Researcher: The target is the immunity protein Imm1: MVATDSDRTVENPSRTQLHDILADMSFNAPFVIVDRLGGPEPGDYYIQVHLDEDVDPADGHSYIIEFRDGGPDAHFRATTSDDAPWDSVCSPAFDTVVKVVQDWAFQREGWRTALPWEQVRFDS

The starting nanobody is: EVQLVESGGGVVQPGGSLRLSCAASGFTSSDLYMSWVRQAPGKGPEWVSSIHLYLGAKLYADSVKGRFTISRDNSKNTLYLQMNSLRPEDTALYYCARDKVAGSWDPSDYSSQGTLVTVSS

The predicted pose of the binder on its target:
């Protein structure tokens, strides 16, 4: 398993290391990718978090999360946000993102129902 | 500043093949995907395909699945679209674009002319 942001790669991250790399996200390093490496094709099983750069940090936290579950037909996205200021010690949206990523990475239950996942579709 | 230059378009008969190229320069680390988007005459833009820049995961619109293949050459920083079994409905101006998330394309994110593909008998 590999966690990657714009600056670093962490091989076989612990739950704490996943928390810390997600907590280090900023507009200069706005994403984290976690690849499970377990599929027949590259990138068959991953989850990523990207900061929603359209949301002013003074107005709250907003995250765009995507995961892929075995192939191109199983690609899902969710958004979660809150009104907590960027410098707040309490962000329900961040806590949710951390728990989803940790539970996905270690194959725990609950992450599939923790966010309003929608299959990514392009009909326009 | 990122710059994108498309090439490889042309006129081809139905059932033919073309390979489009997109040369990218001036990178930003915040983009996670590159995409092909097309715009047919008199229609709005339509997403065609995306590739994940770190993982190589590929996505295709249902209208092109099995016929088009997206790929990337990291050594040349070039995006490709191999188009096989072309149909008249594939006639469009093709653009490449950068995305933060899959399918998050916007015409204002393009600074290029695109490359024209015409499929006619």
């Amino acid at each position: 398993m590999v966690a990657t942001d714009s600056d670093r790669t962490v091989e076989n991250p612990s739950r704490t290391q996943l928390h810390d790399i997600l907590a280090d996200m900023s507009f200069n390093a706005p994403f984290v990718i976690v690849d499970r490496l377990g599929g027949p094709e590259p990138g068959d099983y991953y989850i990523q978090v990207h900061l929603d750069e359209d949301v002013d940090p003074a107005d709250g936290h907003s995250y765009i999360i995507e995961f892929r579950d075995g192939g191109p037909d199983a690609h899902f996205r969710a958004t979660t946000s809150d009104d907590a200021p960027w410098d707040s010690v309490c962000s329900p949206a961040f806590d949710t993102v951390v728990k989803v990523v940790q539970d996905w990475a270690f194959q725990r239950e609950g992450w599939r129902t923790a966010l309003p996942w929608e299959q990514v579709r392009f009909d326009s | 500043e990122v710059q994108l230059v498309e090439s490889g378009g042309g006129v081809v008969q139905p059932g033919g093949s073309l390979r489009l190229s997109c040369a990218a320069s001036g990178f930003t680390s915040s983009d996670l995907y590159m995409s092909w988007v097309r715009q047919a005459p008199g229609k709005g833009p339509e997403w065609v395909s995306s590739i994940h820049l770190y993982l190589g995961a590929k996505l295709y619109a249902d209208s092109v699945k099995g016929r088009f293949t997206i790929s990337r050459d990291n050594s040349k920083n070039t995006l490709y679209l191999q188009m096989n079994s072309l149909r008249p409905e594939d006639t469009a101006l093709y653009y490449c674009a950068r995305d933060k998330v899959a399918g998050s394309w916007d015409p204002s994110d393009y600074s290029s002319q695109g490359t024209l593909v015409t499929v006619s008998s």

How does it sit?

Modeller: Numbering each chain sequentially, binder L32, H52, Y54 and L55 cover target strands around F31, I33 and Y46. Binder V101 lies against target I64, E66 and R77, and binder K100 pairs with target E53. All structures and binding effects here are computed estimates, untested by experiment.

Researcher: The first trial is S30G+L55V+V101L. S30 makes a backbone hydrogen bond with target H50, and L55 touches target I33, D35, G43 and Y46. Does this variant bind less well than the start?

Modeller: No, it is predicted to bind better and becomes the parent. G30 and L101 keep their predecessors' partners. V55 leaves target I33 but bonds backbone to backbone with G43, and binder K100 gains a backbone hydrogen bond with target Q48. Closer fit may help, though no mutation can be credited alone.

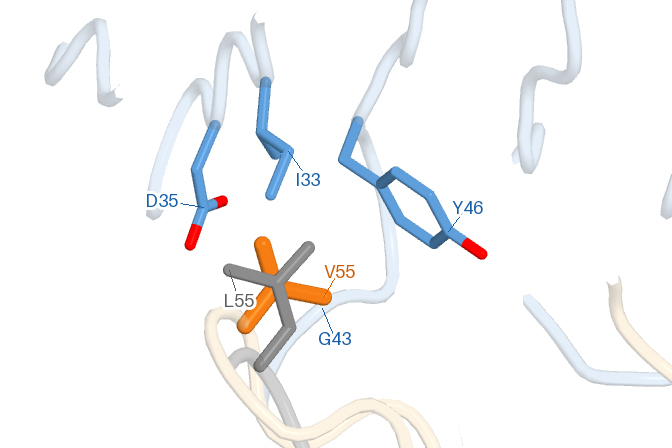
L55V, old side chain gray and new orange, with target I33, D35, G43 and Y46 in blue. In every panel, a dashed line is a polar contact in that particular model; the description keeps to bonds found in a majority of the models.

Researcher: S29 grazes target F27, N28 and P30, while V55 rests on target D35, G43 and Y46. What is expected of S29L+V55G?

Modeller: Probably much weaker binding, with no reliable pose. Glycine may sacrifice packing and loosen the loop, but S29L could contribute.

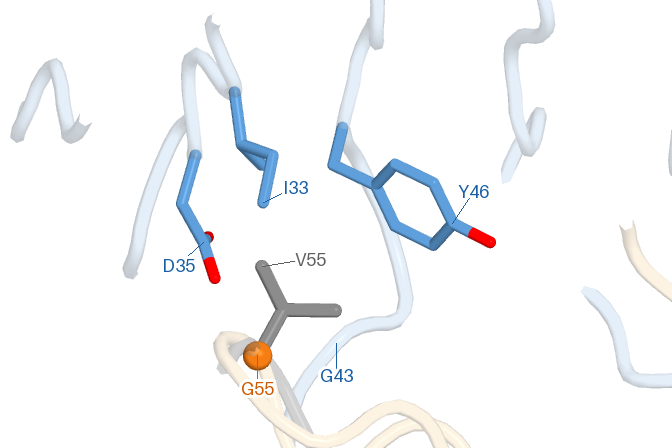
V55G with target I33, D35, G43 and Y46.

Researcher: Y54 touches target T4, F31 and I33, K58 has a backbone bond with target R68, and K100 meets target Q48, H50 and E53. Briefly: Y54R+K58T+K100R and binding?

Modeller: Severely impaired, in the prediction, with no convincing placement. Arginine at 54 may suit that hydrophobic patch poorly, although the mutations are not separated.

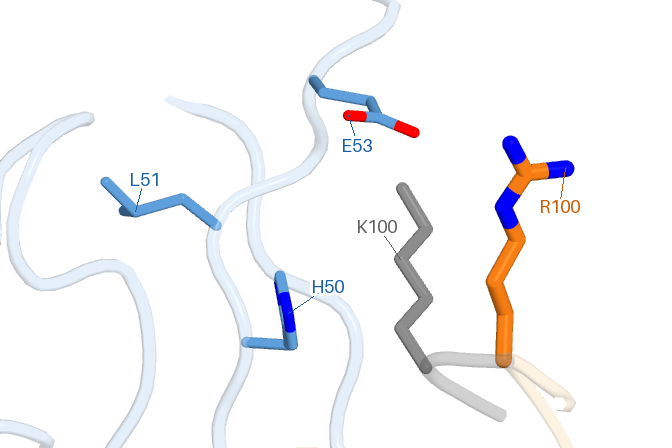
K100R with target H50, L51 and E53.

Researcher: P107 has no consistent target contact. Suppose P107Y were present. Would this be a poorer binder?

Modeller: No, it is modelled as about equal, and the parent stays. Tyrosine finds no steady partner either, which probably explains it. Binder K100 loses its bond to target Q48.

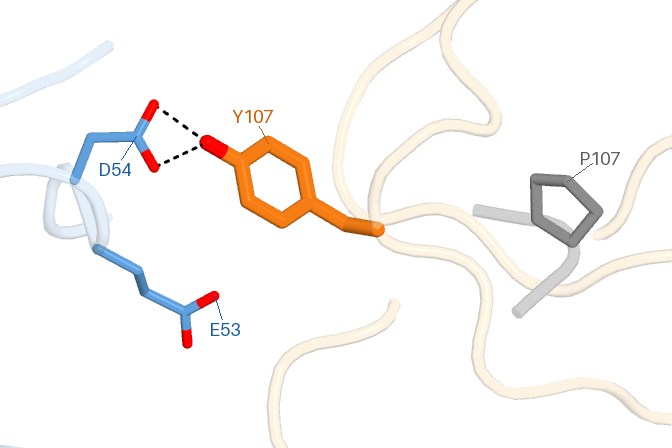
P107Y with target E53 and D54.

Researcher: Would K100R alone keep, gain or lose binding, given the lysine's contacts with target Q48, H50 and E53?

Modeller: It is expected to keep it, without replacing the parent. Arginine drops the Q48 bond but retains H50 packing and the E53 salt bridge, so either positive residue seems adequate. That points to Y54R or K58T in the earlier loss.

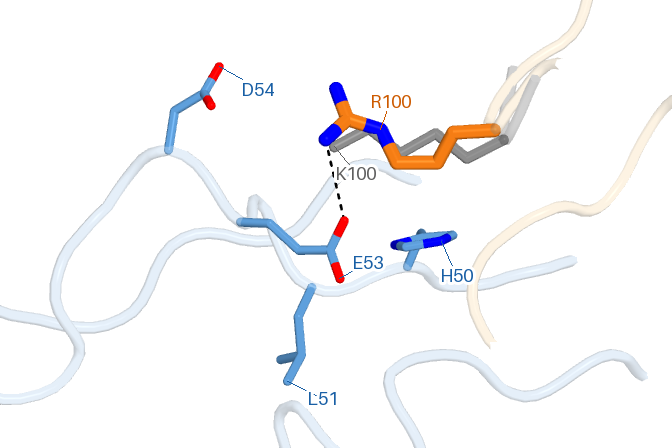
K100R with target H50, L51, E53 and D54.

Researcher: A102 nestles against target H75 and F122, with a backbone bond to R77. Does A102D bind less well than the parent?

Modeller: Yes, far less well by prediction, and no dependable pose emerges. Aspartate probably brings too much bulk, and a charge that is costly to bury.

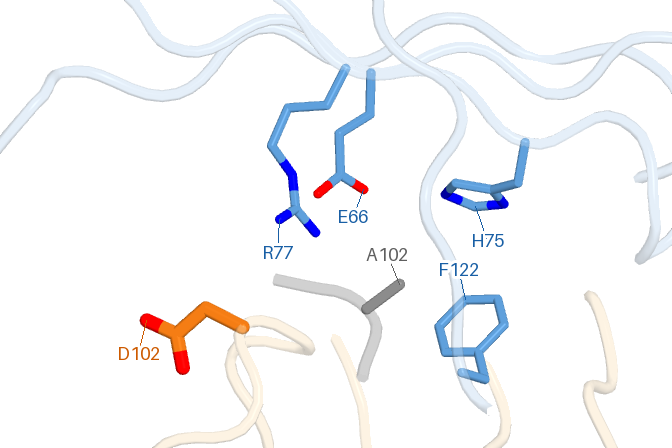
A102D with target E66, H75, R77 and F122.

Researcher: L32 contacts target F31, Q48 and H50. What is the expected outcome of L32Y?

Modeller: Probably greatly diminished binding. Tyrosine touches target I33 instead of F31, while binder Y54, K100 and L101 lose target T4, Q48 and I64, respectively. The larger ring seems to unsettle the surrounding interface.

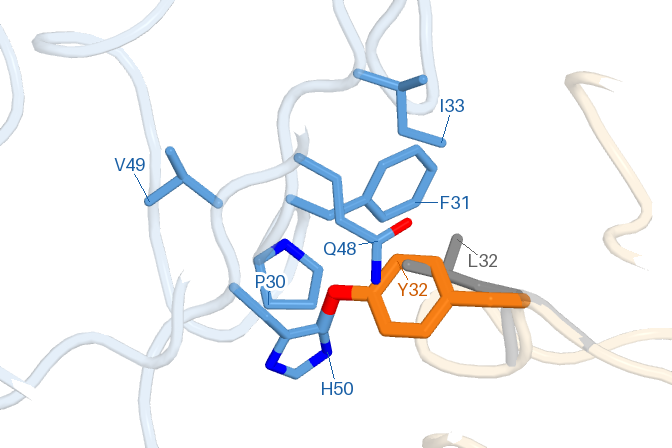
L32Y with target F31, I33, Q48 and H50.

Researcher: Back to V55, against target D35, G43 and Y46. Briefly: V55F and binding?

Modeller: A large predicted loss, without a trustworthy pose. A phenyl ring may be too big to let the two backbones meet at target G43.

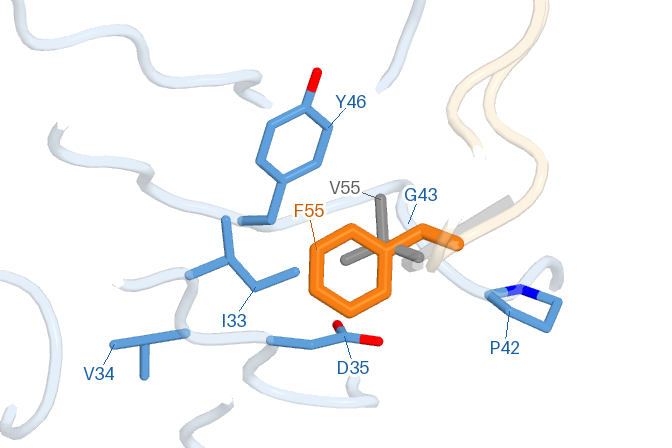
V55F with target I33, D35, G43 and Y46.

Researcher: L59 leans on target P72 and F122. Would L59A make a poorer binder?

Modeller: No, a better one is predicted, and it becomes the parent. Alanine keeps both contacts, although binder K65 loses its salt bridge to target D73, and K100 its bond to target Q48. Reduced crowding is possible, but the contacts do not explain the gain.

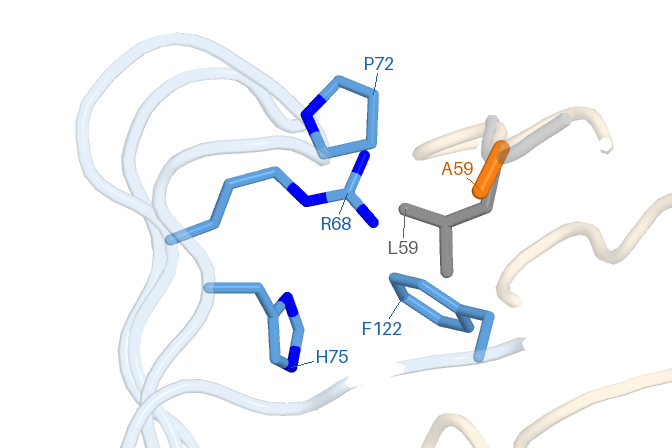
L59A with target R68, P72, H75 and F122.

Researcher: S29 skims the target loop around N28, Y33 hydrogen-bonds to target Y46 and E66, and Y54 covers target T4, F31 and I33. Should S29D+Y33W+Y54P keep, gain or lose binding?

Modeller: It is predicted to keep it, so the parent stands. D29 brushes target S6 and N28, W33 meets target H75 and F122, and P54 retains only target I33. Binder S50 gains target F122, while L32 loses target H50. Gains may offset losses.

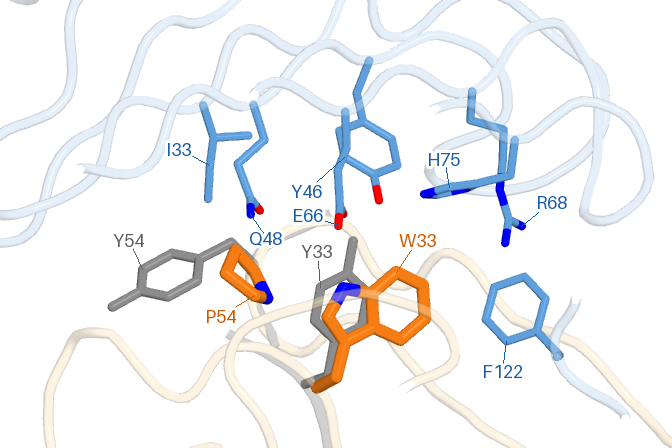
Y33W+Y54P with target I33, Y46, E66, H75 and F122.

Researcher: S29Y+Y33R replaces that same peripheral serine and hydrogen-bonding tyrosine. Does it bind less well?

Modeller: Yes, computed binding is far poorer, with no credible placement. Arginine may fit badly where an aromatic ring sat, or tyrosine at 29 may crowd the edge.

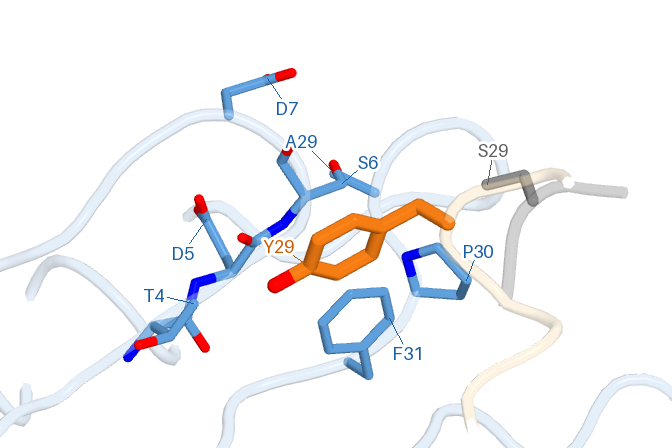
S29Y with target T4, S6, P30 and F31.

Researcher: Y33 bonds to target Y46 and E66, whereas S104 has no steady partner. What is expected of Y33F+S104V?

Modeller: Probably improved binding, making this the parent. F33 only grazes target Y46, Q48 and E66, and V104 grazes target R77. The hydroxyl's bonds appear dispensable, but such light contacts leave the gain unexplained.

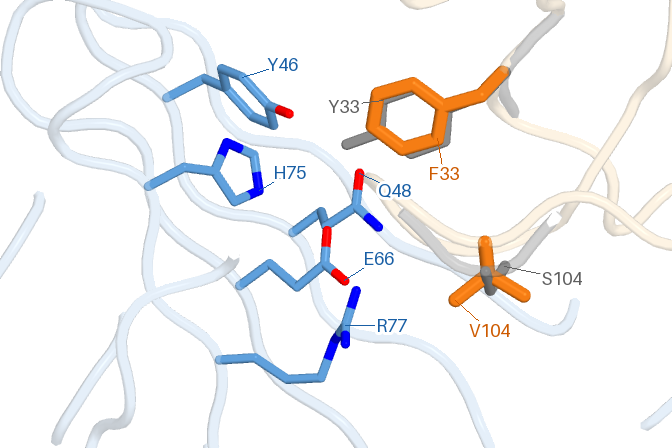
Y33F+S104V with target Y46, Q48, E66 and R77.

Researcher: L101 lies on target I64, E66 and R77, and G103 just reaches target V120 and F122. Briefly: L101K+G103E and binding?

Modeller: Predicted to impair it heavily, leaving no reliable pose. Charges may be unwelcome in this stretch, or the loop may need glycine's flexibility.

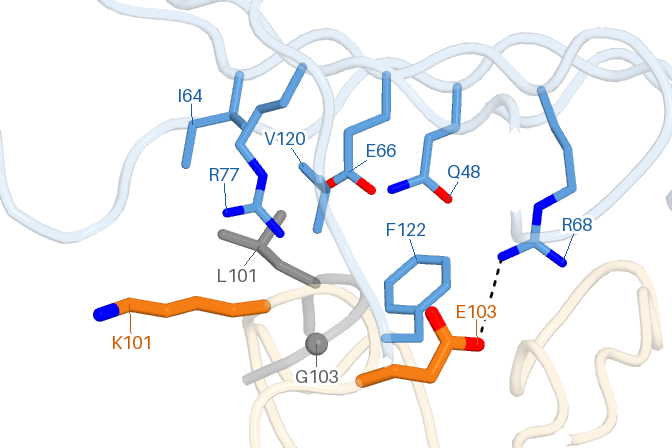
L101K+G103E with target I64, E66, R77, V120 and F122.

Researcher: Suppose K100R+L101G replaced that leucine and the lysine on target H50 and E53. Would binding be poorer?

Modeller: Yes, much poorer in the model. The nanobody shifts, neither position holds a steady contact, and binder W47 and A102 lose target D123 and R77, respectively. Since K100R was neutral in an earlier parent, losing leucine is the likelier cause.

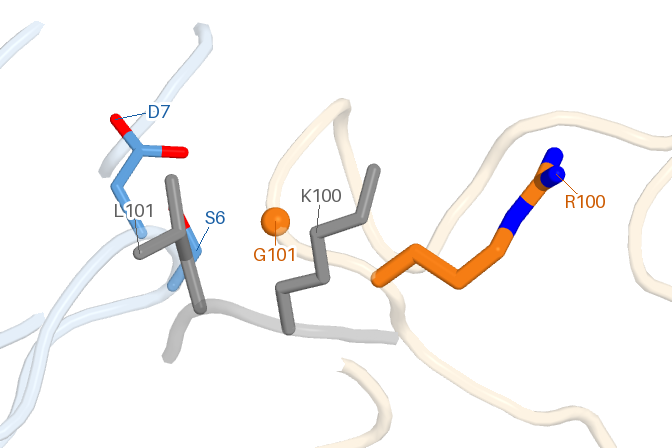
K100R+L101G with target S6 and D7.

Researcher: H52 sits against target I33 and Y46 and hydrogen-bonds to Q48. Y54 covers target T4, F31 and I33, and V104 brushes target R77. Does H52I+Y54I+V104H keep, gain or lose binding?

Modeller: It is expected to lose a great deal, and its placement is uncertain. Isoleucine cannot supply histidine's hydrogen bond, which is one possible cause among the changes.

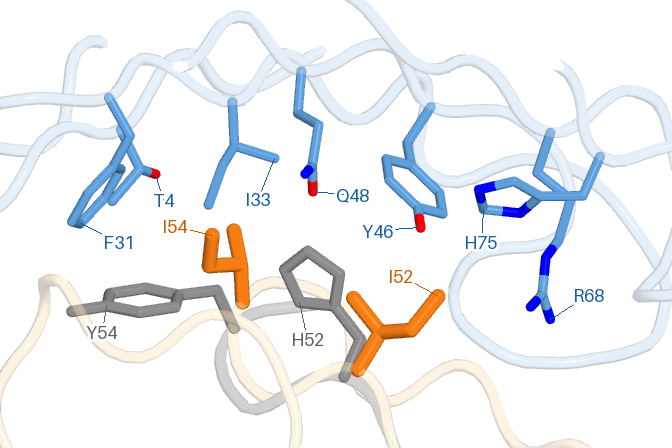
H52I+Y54I with target T4, F31, I33, Y46 and Q48.

Researcher: H52W+A59I changes that histidine and the alanine on target P72 and F122. Does it bind less well than the parent?

Modeller: Yes, predicted binding drops sharply, with no convincing pose. Both side chains grow, so crowding at either site is plausible.

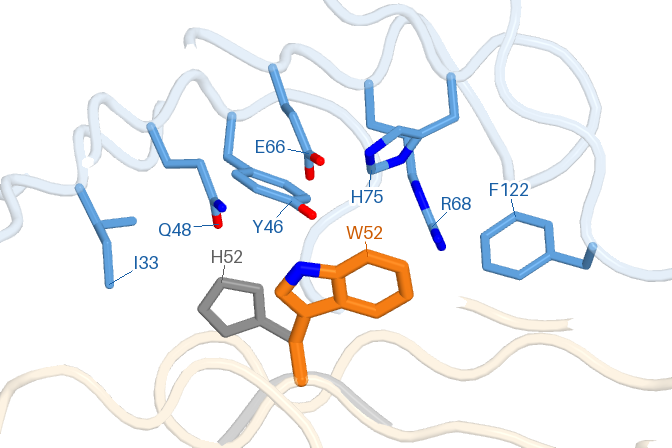
H52W with target I33, Y46, Q48 and E66.

Researcher: V55 adjoins target D35, G43 and Y46, K100 pairs with target E53, and L101 covers target I64, E66 and R77. What is expected of V55H+K100I+L101R?

Modeller: Probably far weaker binding, and no pose is dependable. Added bulk at 55, a missing salt bridge at 100 and charge at 101 could each contribute.

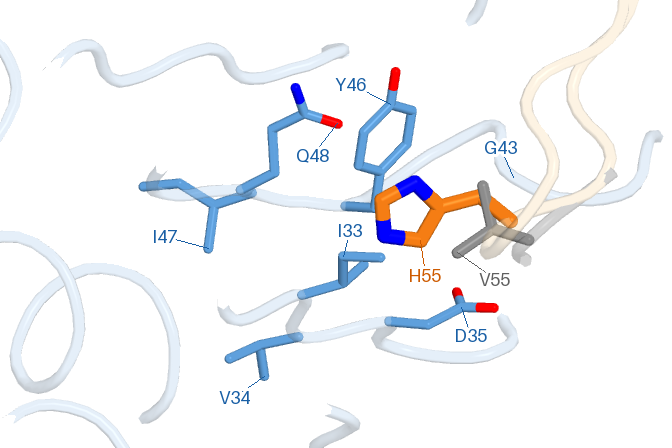
V55H with target I33, D35, G43 and Y46.

Researcher: H52 again, on target I33, Y46 and Q48. Briefly: H52V alone and binding?

Modeller: Strongly impaired, by prediction, with no secure placement. This isolates the histidine: valine presumably replaces neither its flat ring nor its bond to target Q48.

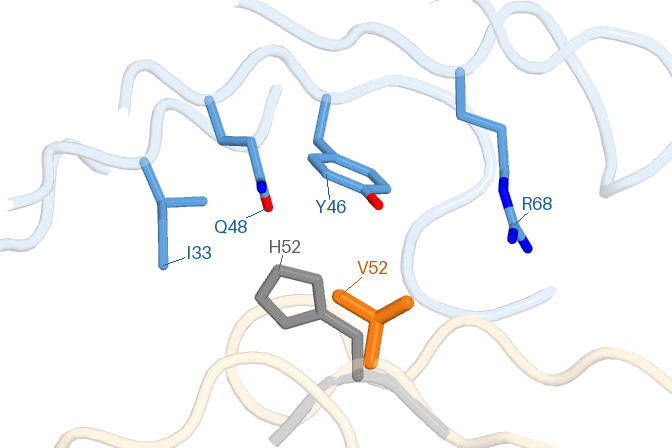
H52V with target I33, Y46, Q48 and R68.

Researcher: Which design ranks best overall?

Modeller: The one carrying S30G+Y33F+L55V+L59A+V101L+S104V, predicted to bind far better than the start, with a confidently modelled interface: EVQLVESGGGVVQPGGSLRLSCAASGFTSGDLFMSWVRQAPGKGPEWVSSIHLYVGAKAYADSVKGRFTISRDNSKNTLYLQMNSLRPEDTALYYCARDKLAGVWDPSDYSSQGTLVTVSS

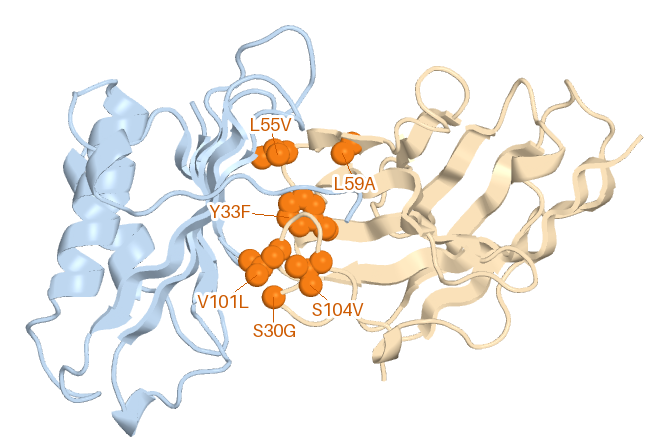
The final complex, target pale blue and binder pale orange, with side chains that differ from the start as orange spheres.

Researcher: What does this target want from a binder?

Modeller: The predictions favor closely fitted side chains over its strands: leucine at 32 against target F31 and H50, histidine at 52 bonding to target Q48, valine at 55 beside target G43 and Y46, and leucine at 101 on target I64. They also favor alanines at 59 and 102 beside target F122, and lysine or arginine at 100 facing target E53. Backbone bonds at binder 30, 58 and 102 complete the interface. An aromatic residue suits 33, while tyrosine at 54 appears replaceable in some combinations.

They disfavor large rings at 32 and 55, valine at 52 and aspartate at 102. From combined mutations only, they also argue against glycine at 55 or 101, and charge at 33, 54, 101 or 103.